Fitting a nanobody to a fungal ACB domain protein

This site posed a mixed chemical problem: exposed phenylalanine and methionine side chains, which are costly to leave in water, lay near amides and lysines, which are costly to bury without polar partners. The target was an ACB domain-containing protein from Pleosporales, possibly a single domain of it. All structures and rankings were computed by a model, not measured in an assay.

Target sequence: MTGAKFQEVYKKVSDMGTRLKKEGKSGPSNDEQLQLYGYAKIAEGKDFSAASKPGMFDMAGKAKYNKWKEFVDAGVSQKDAEDKYVKVGEDILAKYDV

Starting nanobody: EVQLVESGGGLVQPGGSLRLSCAASGFTSNNIVFGWFRQAPGQEREFVALIRWRTGSTDYSDSARGRFTISRDNAKNTVYLQMNSLKPEDTGVYFCAAKVLSRWILEPGEIYWGQGTQVTVSS

The predicted pose of the binder on its target:
């Protein structure tokens, strides 16, 4: 179960992403988004061994799969992932959620 | 809405060549990837080649590399697959596919498919 601060930032980031897509505006870099993805997967306790490998046509999926694997291989704990997600997410929100 | 219409399939002898076309319409973003997939009866759809519309960069499956070339004509909104040195194992229905890429990669994109065109490589 993720903590309240993680859930708050996760929702703000999700809302920002929806807004940026609708408005067609520039937002976080691919690397910033991949960090959010990888930390969220671990923070939520998702099982990488059950992850489907993305197809060749799914370029974003390949990058996401690889970032998640990278964090799993590095031994990132669920608690550390929560804390890092919040930090990265708040930095991103300050920069792009205007 | 993205619409894709394939053409150019047919019957060809081993070692022969075929050029497939995929006429695309209804896309407004140039941040889109087009690809070719193929499917033999009773098998899953298999990736063949892709091309990024904005940059022209390409990628190929191992079975296609060196024999097939994906290309584009920006003026005609058309993607091509030039298939050379065809083998019986290349037989199948070839589908054009498109995926509109979002800068917000955390939201899944939609894949659009054409109806397919039959390619048969046989003596």
């Amino acid at each position: 179960m993720t903590g309240a601060k993680f859930q708050e930032v996760y929702k703000k980031v999700s809302d920002m992403g929806t807004r940026l897509k609708k408005e067609g505006k520039s937002g976080p870099s691919n690397d910033e988004q991949l960090q959010l993805y990888g930390y969220a997967k671990i923070a939520e306790g998702k099982d990488f061994s059950a992850a489907s490998k993305p197809g060749m046509f799914d370029m974003a999926g390949k990058a996401k799969y690889n970032k998640w694997k990278e964090f799993v291989d590095a031994g990132v704990s669920q608690k550390d992932a929560e804390d890092k997600y919040v930090k990265v997410g708040e930095d991103i929100l300050a920069k792009y959620d205007v | 809405e993205v619409q894709l219409v394939e053409s150019g399939g047919g019957l060809v002898q081993p070692g022969g060549s075929l050029r497939l076309s995929c006429a695309a319409s209804g896309f407004t973003s140039n941040n889109i990837v087009f690809g070719w997939f193929r499917q033999a009866p009773g098998q899953e759809r298999e990736f063949v080649a892709l091309i990024r519309w904005r940059t022209g960069s390409t990628d190929y499956s191992d079975s296609a590399r060196g024999r097939f070339t994906i290309s584009r004509d920006n003026a005609k909104n058309t993607v091509y697959l030039q298939m050379n040195s065809l083998k019986p194992e290349d037989t199948g229905v070839y589908f054009c596919a498109a995926k509109v890429l979002s800068r917000w990669i955390l939201e899944p994109g939609e894949i659009y498919w054409g109806q397919g065109t039959q390619v048969t490589v046989s003596s």

Residues are numbered sequentially along each chain, and every substitution was in the nanobody. Initially, its Val33, Phe37, Leu50, Ala97, Lys99 and Ile111 surrounded target Phe57, a loop residue. In CDR3, the third binding loop, Trp104, Ile105 and Leu106 gathered around target Gln33, on a helix, while Glu107 formed a salt bridge with target Lys21.

The first design changed asparagine 30 to serine in CDR1 and lysine 99 to leucine in CDR3. It ranked far better and became the working design. Position 30 made no lasting contact in either form. Lys99 had touched target Phe57 and paired with target Asp58; leucine gave up that salt bridge and lay against both Phe57 and Met59. Nanobody Asp59, Leu101 and Trp104 gained contacts with target Met56, Met59 and Leu20, respectively, although Arg103 lost a backbone hydrogen bond and Trp104 left target Val13 and Gly17. Leucine probably suited this oily patch better, but it was not tested alone.

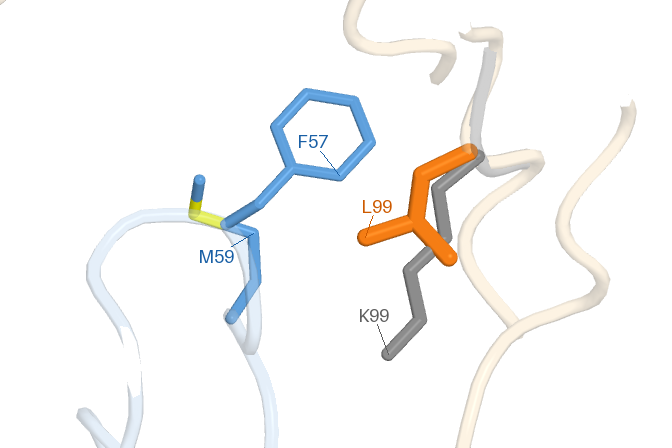
Lysine 99 to leucine near target Phe57 and Met59, with the old nanobody laid onto the new pose (old side chain gray, new orange, target blue). Throughout, dashed lines are the polar contacts of just the one model drawn; a bond that most other predictions lack is treated as absent in the text.

Next, glycine 35 to proline in CDR1 was combined with leucine 99 to proline. The design ranked far worse. Gly35 had grazed target Phe57, and Leu99 had covered it along with Met59. The variant could not be placed reliably, perhaps because proline restricts the backbone and removes its hydrogen bond donor.

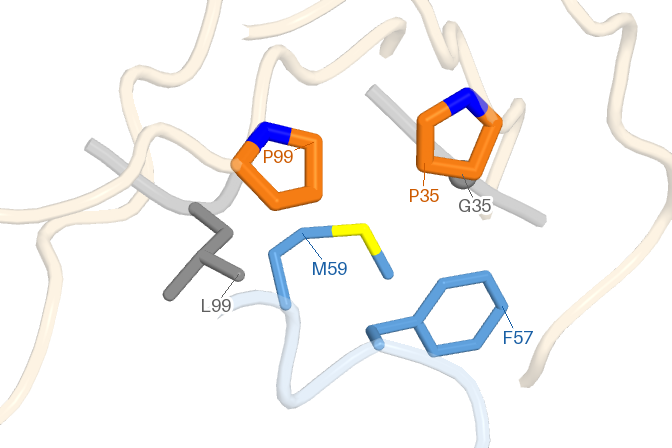
Leucine 99 to proline and glycine 35 to proline, with target Phe57 and Met59.

Changing arginine 103 to leucine and glutamate 107 to phenylalanine, both in CDR3, gave a far worse ranking and an uncertain pose. Arg103 had only brushed target Gly24, Asn30 and Gln33, whereas Glu107 had paired with target Lys21. Losing that charge pairing was one plausible cause.

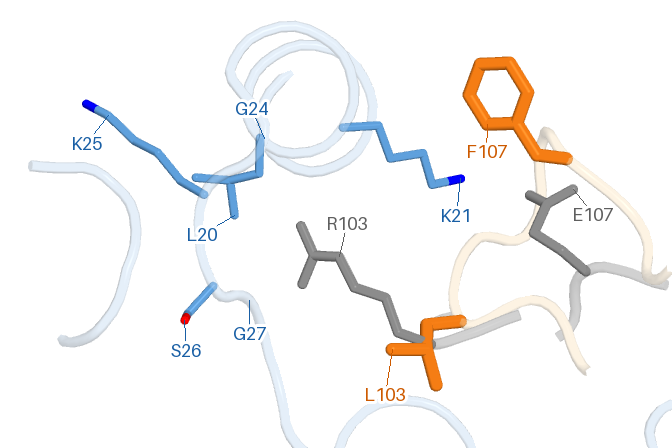
Glutamate 107 to phenylalanine and arginine 103 to leucine, overlaid on the earlier pose near target Lys21 and Gly24.

Another design took arginine 103 to tryptophan and leucine 106 to lysine, and ranked far worse. Leu106 had rested against target Tyr37 and Lys64. No dependable pose emerged, but a new positive charge near Lys64 could have been repelled, and tryptophan may have been too bulky.

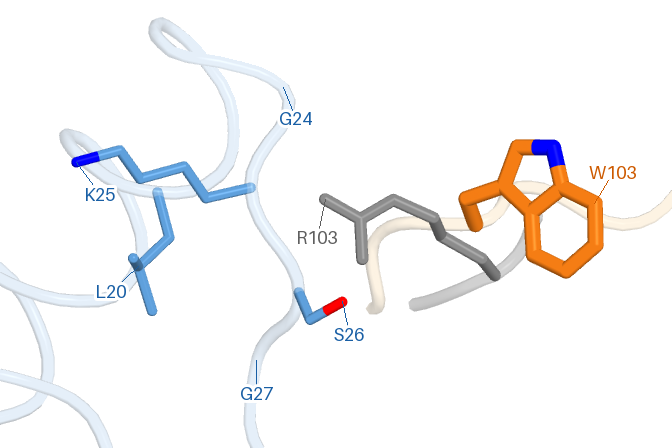
Arginine 103 to tryptophan, overlaid on the earlier pose near target Gly24, Lys25 and Ser26.

With leucine 50 to tryptophan in CDR2 and isoleucine 105 to glutamine, the ranking was far worse. Leu50 had touched target Phe57, while Ile105 had nestled among target Asn30, Gln33, Leu34 and Ala63. The new contacts were unresolved; crowding Phe57 or burying a polar amide could each have been costly.

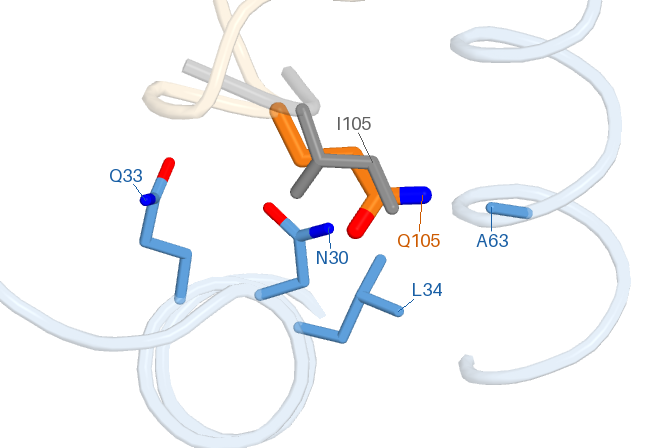
Isoleucine 105 to glutamine among target Asn30, Gln33, Leu34 and Ala63.

Isoleucine 105 to glutamine was then paired with proline 108 to valine in CDR3. This ranked far worse too, without a trustworthy pose. Pro108 had only skimmed target Ala60. The shared glutamine suggested that position 105 needed a nonpolar side chain, although the accompanying substitutions could also have done harm.

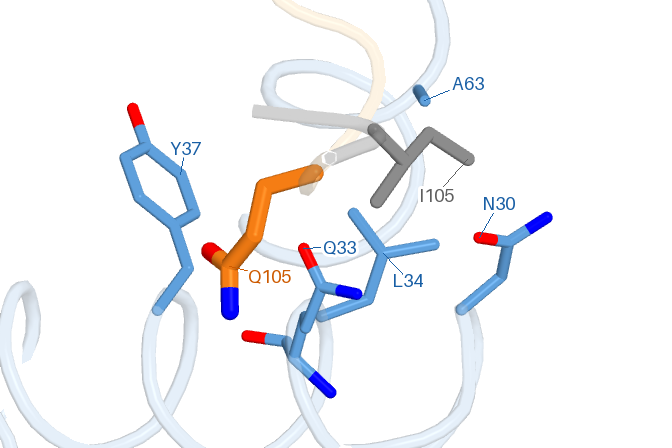
Isoleucine 105 to glutamine, overlaid on the earlier pose near target Gln33, Leu34 and Tyr37.

The next design changed glutamate 107 to aspartate and isoleucine 111 to lysine in CDR3. It ranked better, and both substitutions entered the working design. Aspartate kept the salt bridge to target Lys21, and lysine, with its long hydrocarbon stem, still lay against target Phe57. A shorter acid may lose less freedom on pairing, but the unchanged contacts did not explain the gain.

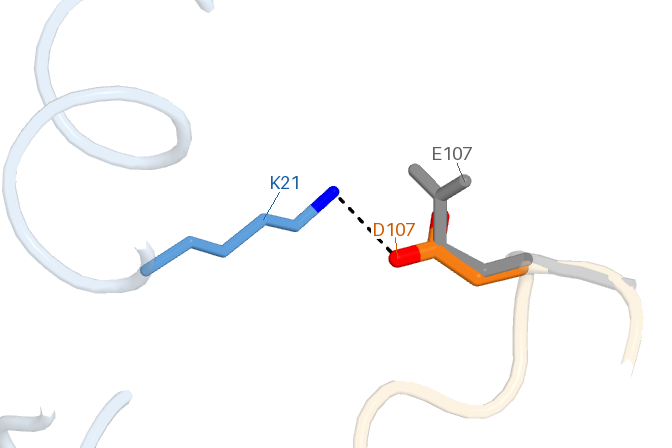
Glutamate 107 to aspartate beside target Lys21.

Taking leucine 101 to phenylalanine and proline 108 to isoleucine in CDR3 made the ranking far worse and left the placement unclear. Leu101 had leaned on target Met59, where a rigid ring might have fitted poorly. Pro108 made little contact with target Ala60, so any contribution probably lay in shaping the loop.

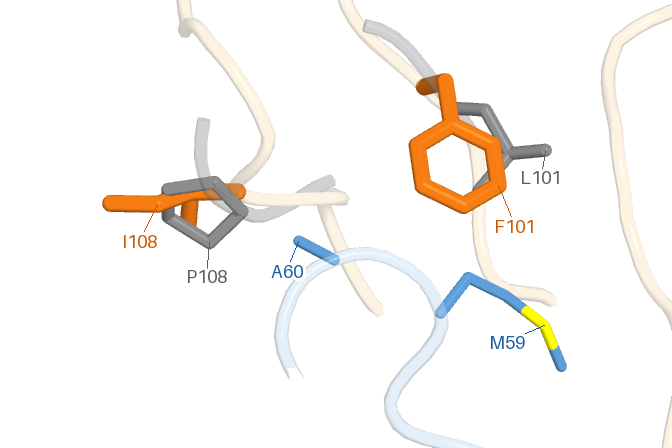
Proline 108 to isoleucine and leucine 101 to phenylalanine, overlaid on the earlier pose near target Met59 and Ala60.

Alanine 97 to valine came with leucine 106 to valine, both in CDR3. The pair ranked better and was carried forward. Val97 kept alanine's contact with target Phe57, perhaps filling the space more fully. Val106 gave up leucine's contacts with target Leu34 and Tyr37, stayed against Gln33 and Lys64, and made a backbone hydrogen bond to Lys64. Either substitution could have supplied the improvement.

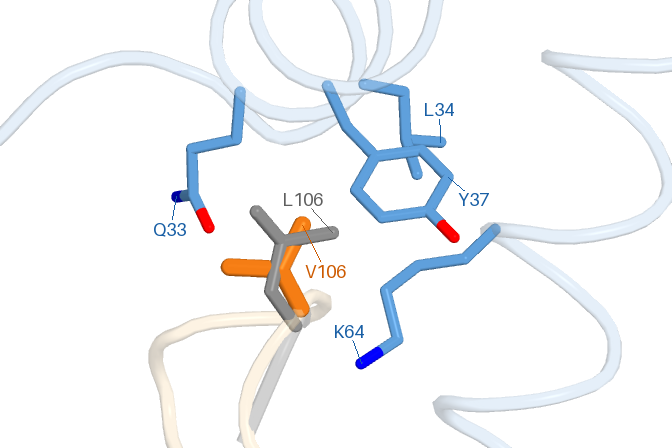
Leucine 106 to valine among target Gln33, Leu34, Tyr37 and Lys64.

A design carrying glycine 35 to proline and, in CDR2, arginine 52 to tyrosine ranked far worse. Arg52 had sat near the like charge of target Lys62, so removing it might have eased repulsion. No reliable pose resulted, however, and any relief may have been outweighed by proline beside target Phe57.

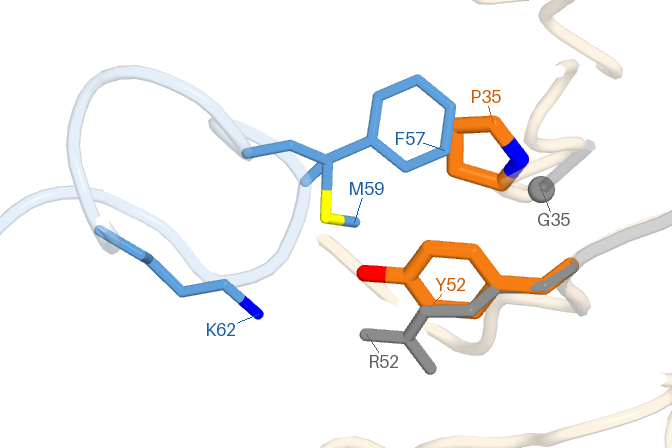
Arginine 52 to tyrosine and glycine 35 to proline, overlaid on the earlier pose near target Phe57 and Lys62.

Changing phenylalanine 34 to leucine in CDR1 and aspartate 107 to leucine produced a far worse ranking. Position 34 still only grazed target Phe57. Leu107 touched target Lys21 but could not form the salt bridge, and Trp104 lost contact with target Gly27. Nonpolar contact apparently could not replace charge pairing, though altering Phe34 might also have disturbed the nanobody's fold.

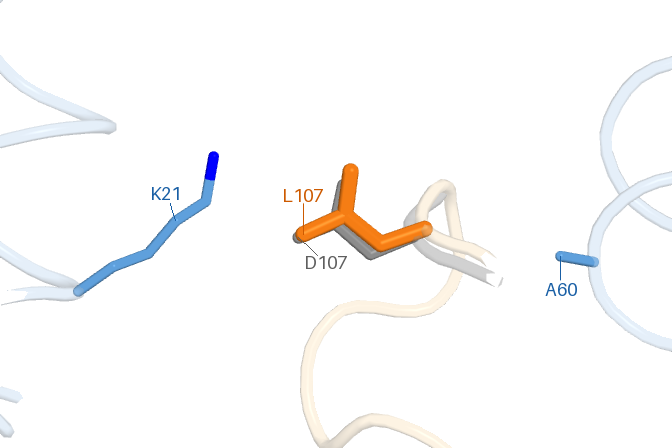
Aspartate 107 to leucine with target Lys21 and Ala60.

Glycine 35 to phenylalanine, together with arginine 52 to valine, ranked far worse and gave no dependable pose. The charge near target Lys62 was again removed, and a side chain was again added beside target Phe57. Glycine may have left necessary room there, but a useful role for Arg52 could not be excluded.

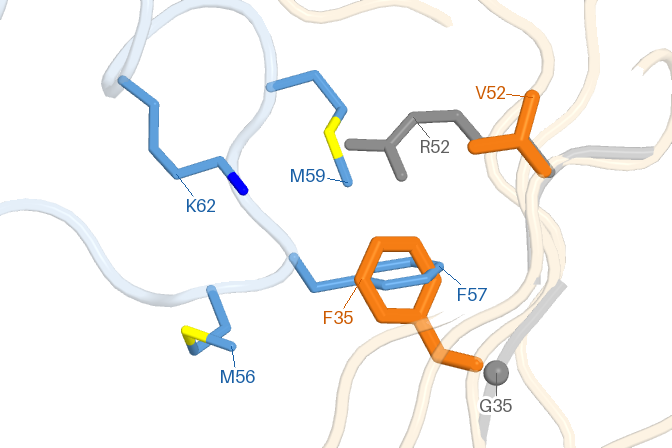
Arginine 52 to valine and glycine 35 to phenylalanine, overlaid on the earlier pose near target Phe57 and Lys62.

The following design changed leucine 50 to isoleucine and tryptophan 104 to glutamine. Its ranking was far worse and its pose uncertain. Leu50 had met target Phe57 and Met59, while Trp104 had spread across target Leu20, Lys21, Gly27, Pro28 and Gln33. Glutamine probably could not replace so broad a ring, and isoleucine's different branching may have added strain.

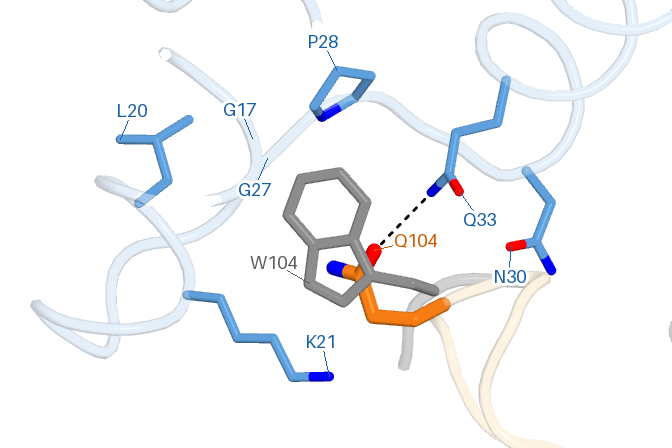
Tryptophan 104 to glutamine near target Leu20, Lys21, Pro28 and Gln33.

With valine 97 to tyrosine and proline 108 to phenylalanine, the design ranked far worse and could not be positioned reliably. Alanine and valine had both fitted against target Phe57, where tyrosine may have been too large. Replacing the proline near target Ala60 could also have loosened CDR3.

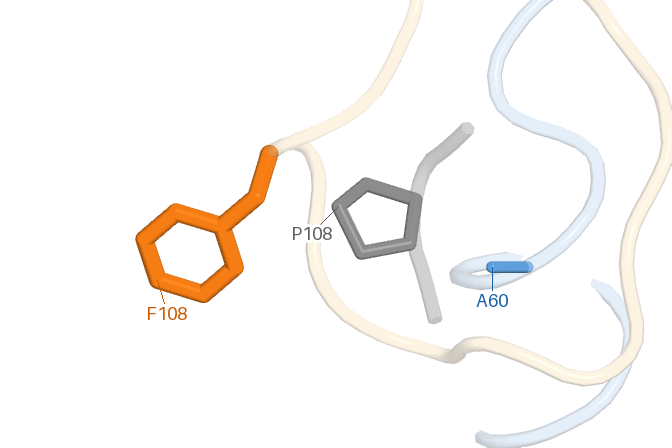
Proline 108 to phenylalanine, overlaid on the earlier pose beside target Ala60.

Phenylalanine 34 to isoleucine was tried with alanine 98 to arginine in CDR3, and ranked far worse. Both original residues had scarcely reached target Phe57, and the new pose was uncertain, so contacts explained little. Disrupted packing within the nanobody was one possibility.

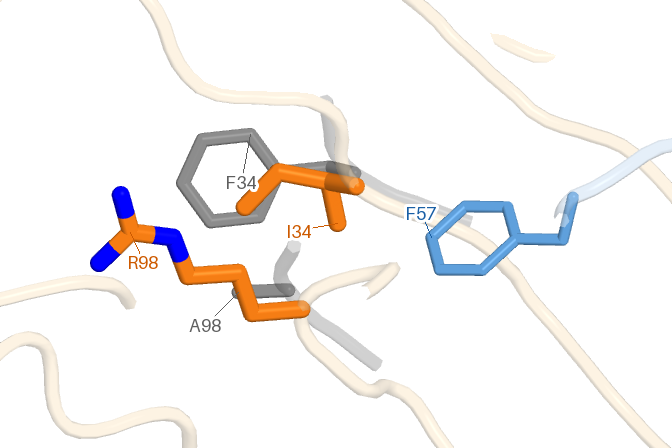
Alanine 98 to arginine and phenylalanine 34 to isoleucine, overlaid on the earlier pose near target Phe57.

Changing arginine 103 to proline and isoleucine 105 to leucine left the design ranked far worse. Proline lost arginine's hydrogen bond to the backbone of target Lys25. Leucine kept the backbone hydrogen bond to target Gln33 but no longer nestled against that residue. Trp104 gained contact with target Gly17, and Val106 a backbone hydrogen bond to target Gln33, apparently without making up for the losses.

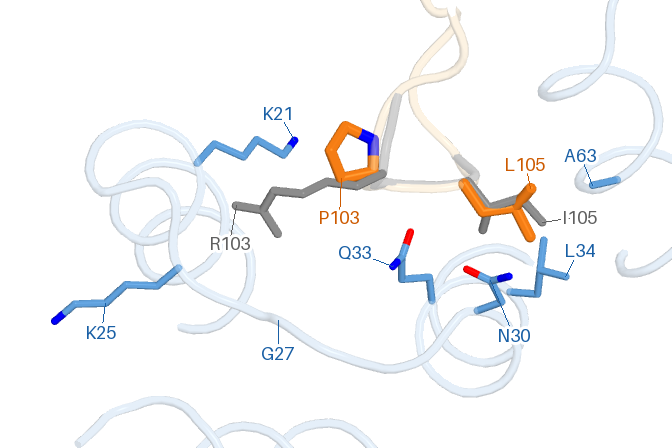
Isoleucine 105 to leucine and arginine 103 to proline near target Lys25, Gln33 and Leu34.

The best design overall carried Ser30, Val97, Leu99, Val106, Asp107 and Lys111. It ranked far better than the start, and its interface was predicted with confidence.

Final nanobody: EVQLVESGGGLVQPGGSLRLSCAASGFTSSNIVFGWFRQAPGQEREFVALIRWRTGSTDYSDSARGRFTISRDNAKNTVYLQMNSLKPEDTGVYFCVALVLSRWIVDPGEKYWGQGTQVTVSS

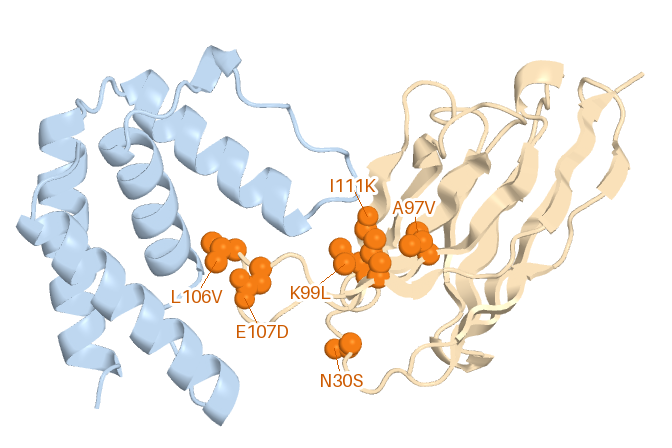
The final complex, with the target pale blue, the nanobody pale orange and the substituted side chains as orange spheres.

The predictions favored a largely nonpolar cradle for target Met56, Phe57 and Met59, built from nanobody Val33, Phe37, Phe47, Leu50, Val97, Leu99 and Leu101. Around target Gln33, they favored a broad aromatic ring at nanobody position 104, isoleucine at 105 and a compact nonpolar residue at 106, supported by backbone hydrogen bonds. An acid at 107 complemented target Lys21.

Because substitutions came in pairs, each preference remained an inference. On that basis, the predictions argued against crowding the cradle with larger rings, putting polar side chains at nanobody positions 104 to 106, removing the acid at 107, introducing prolines, or replacing Gly35, Arg103 or Pro108.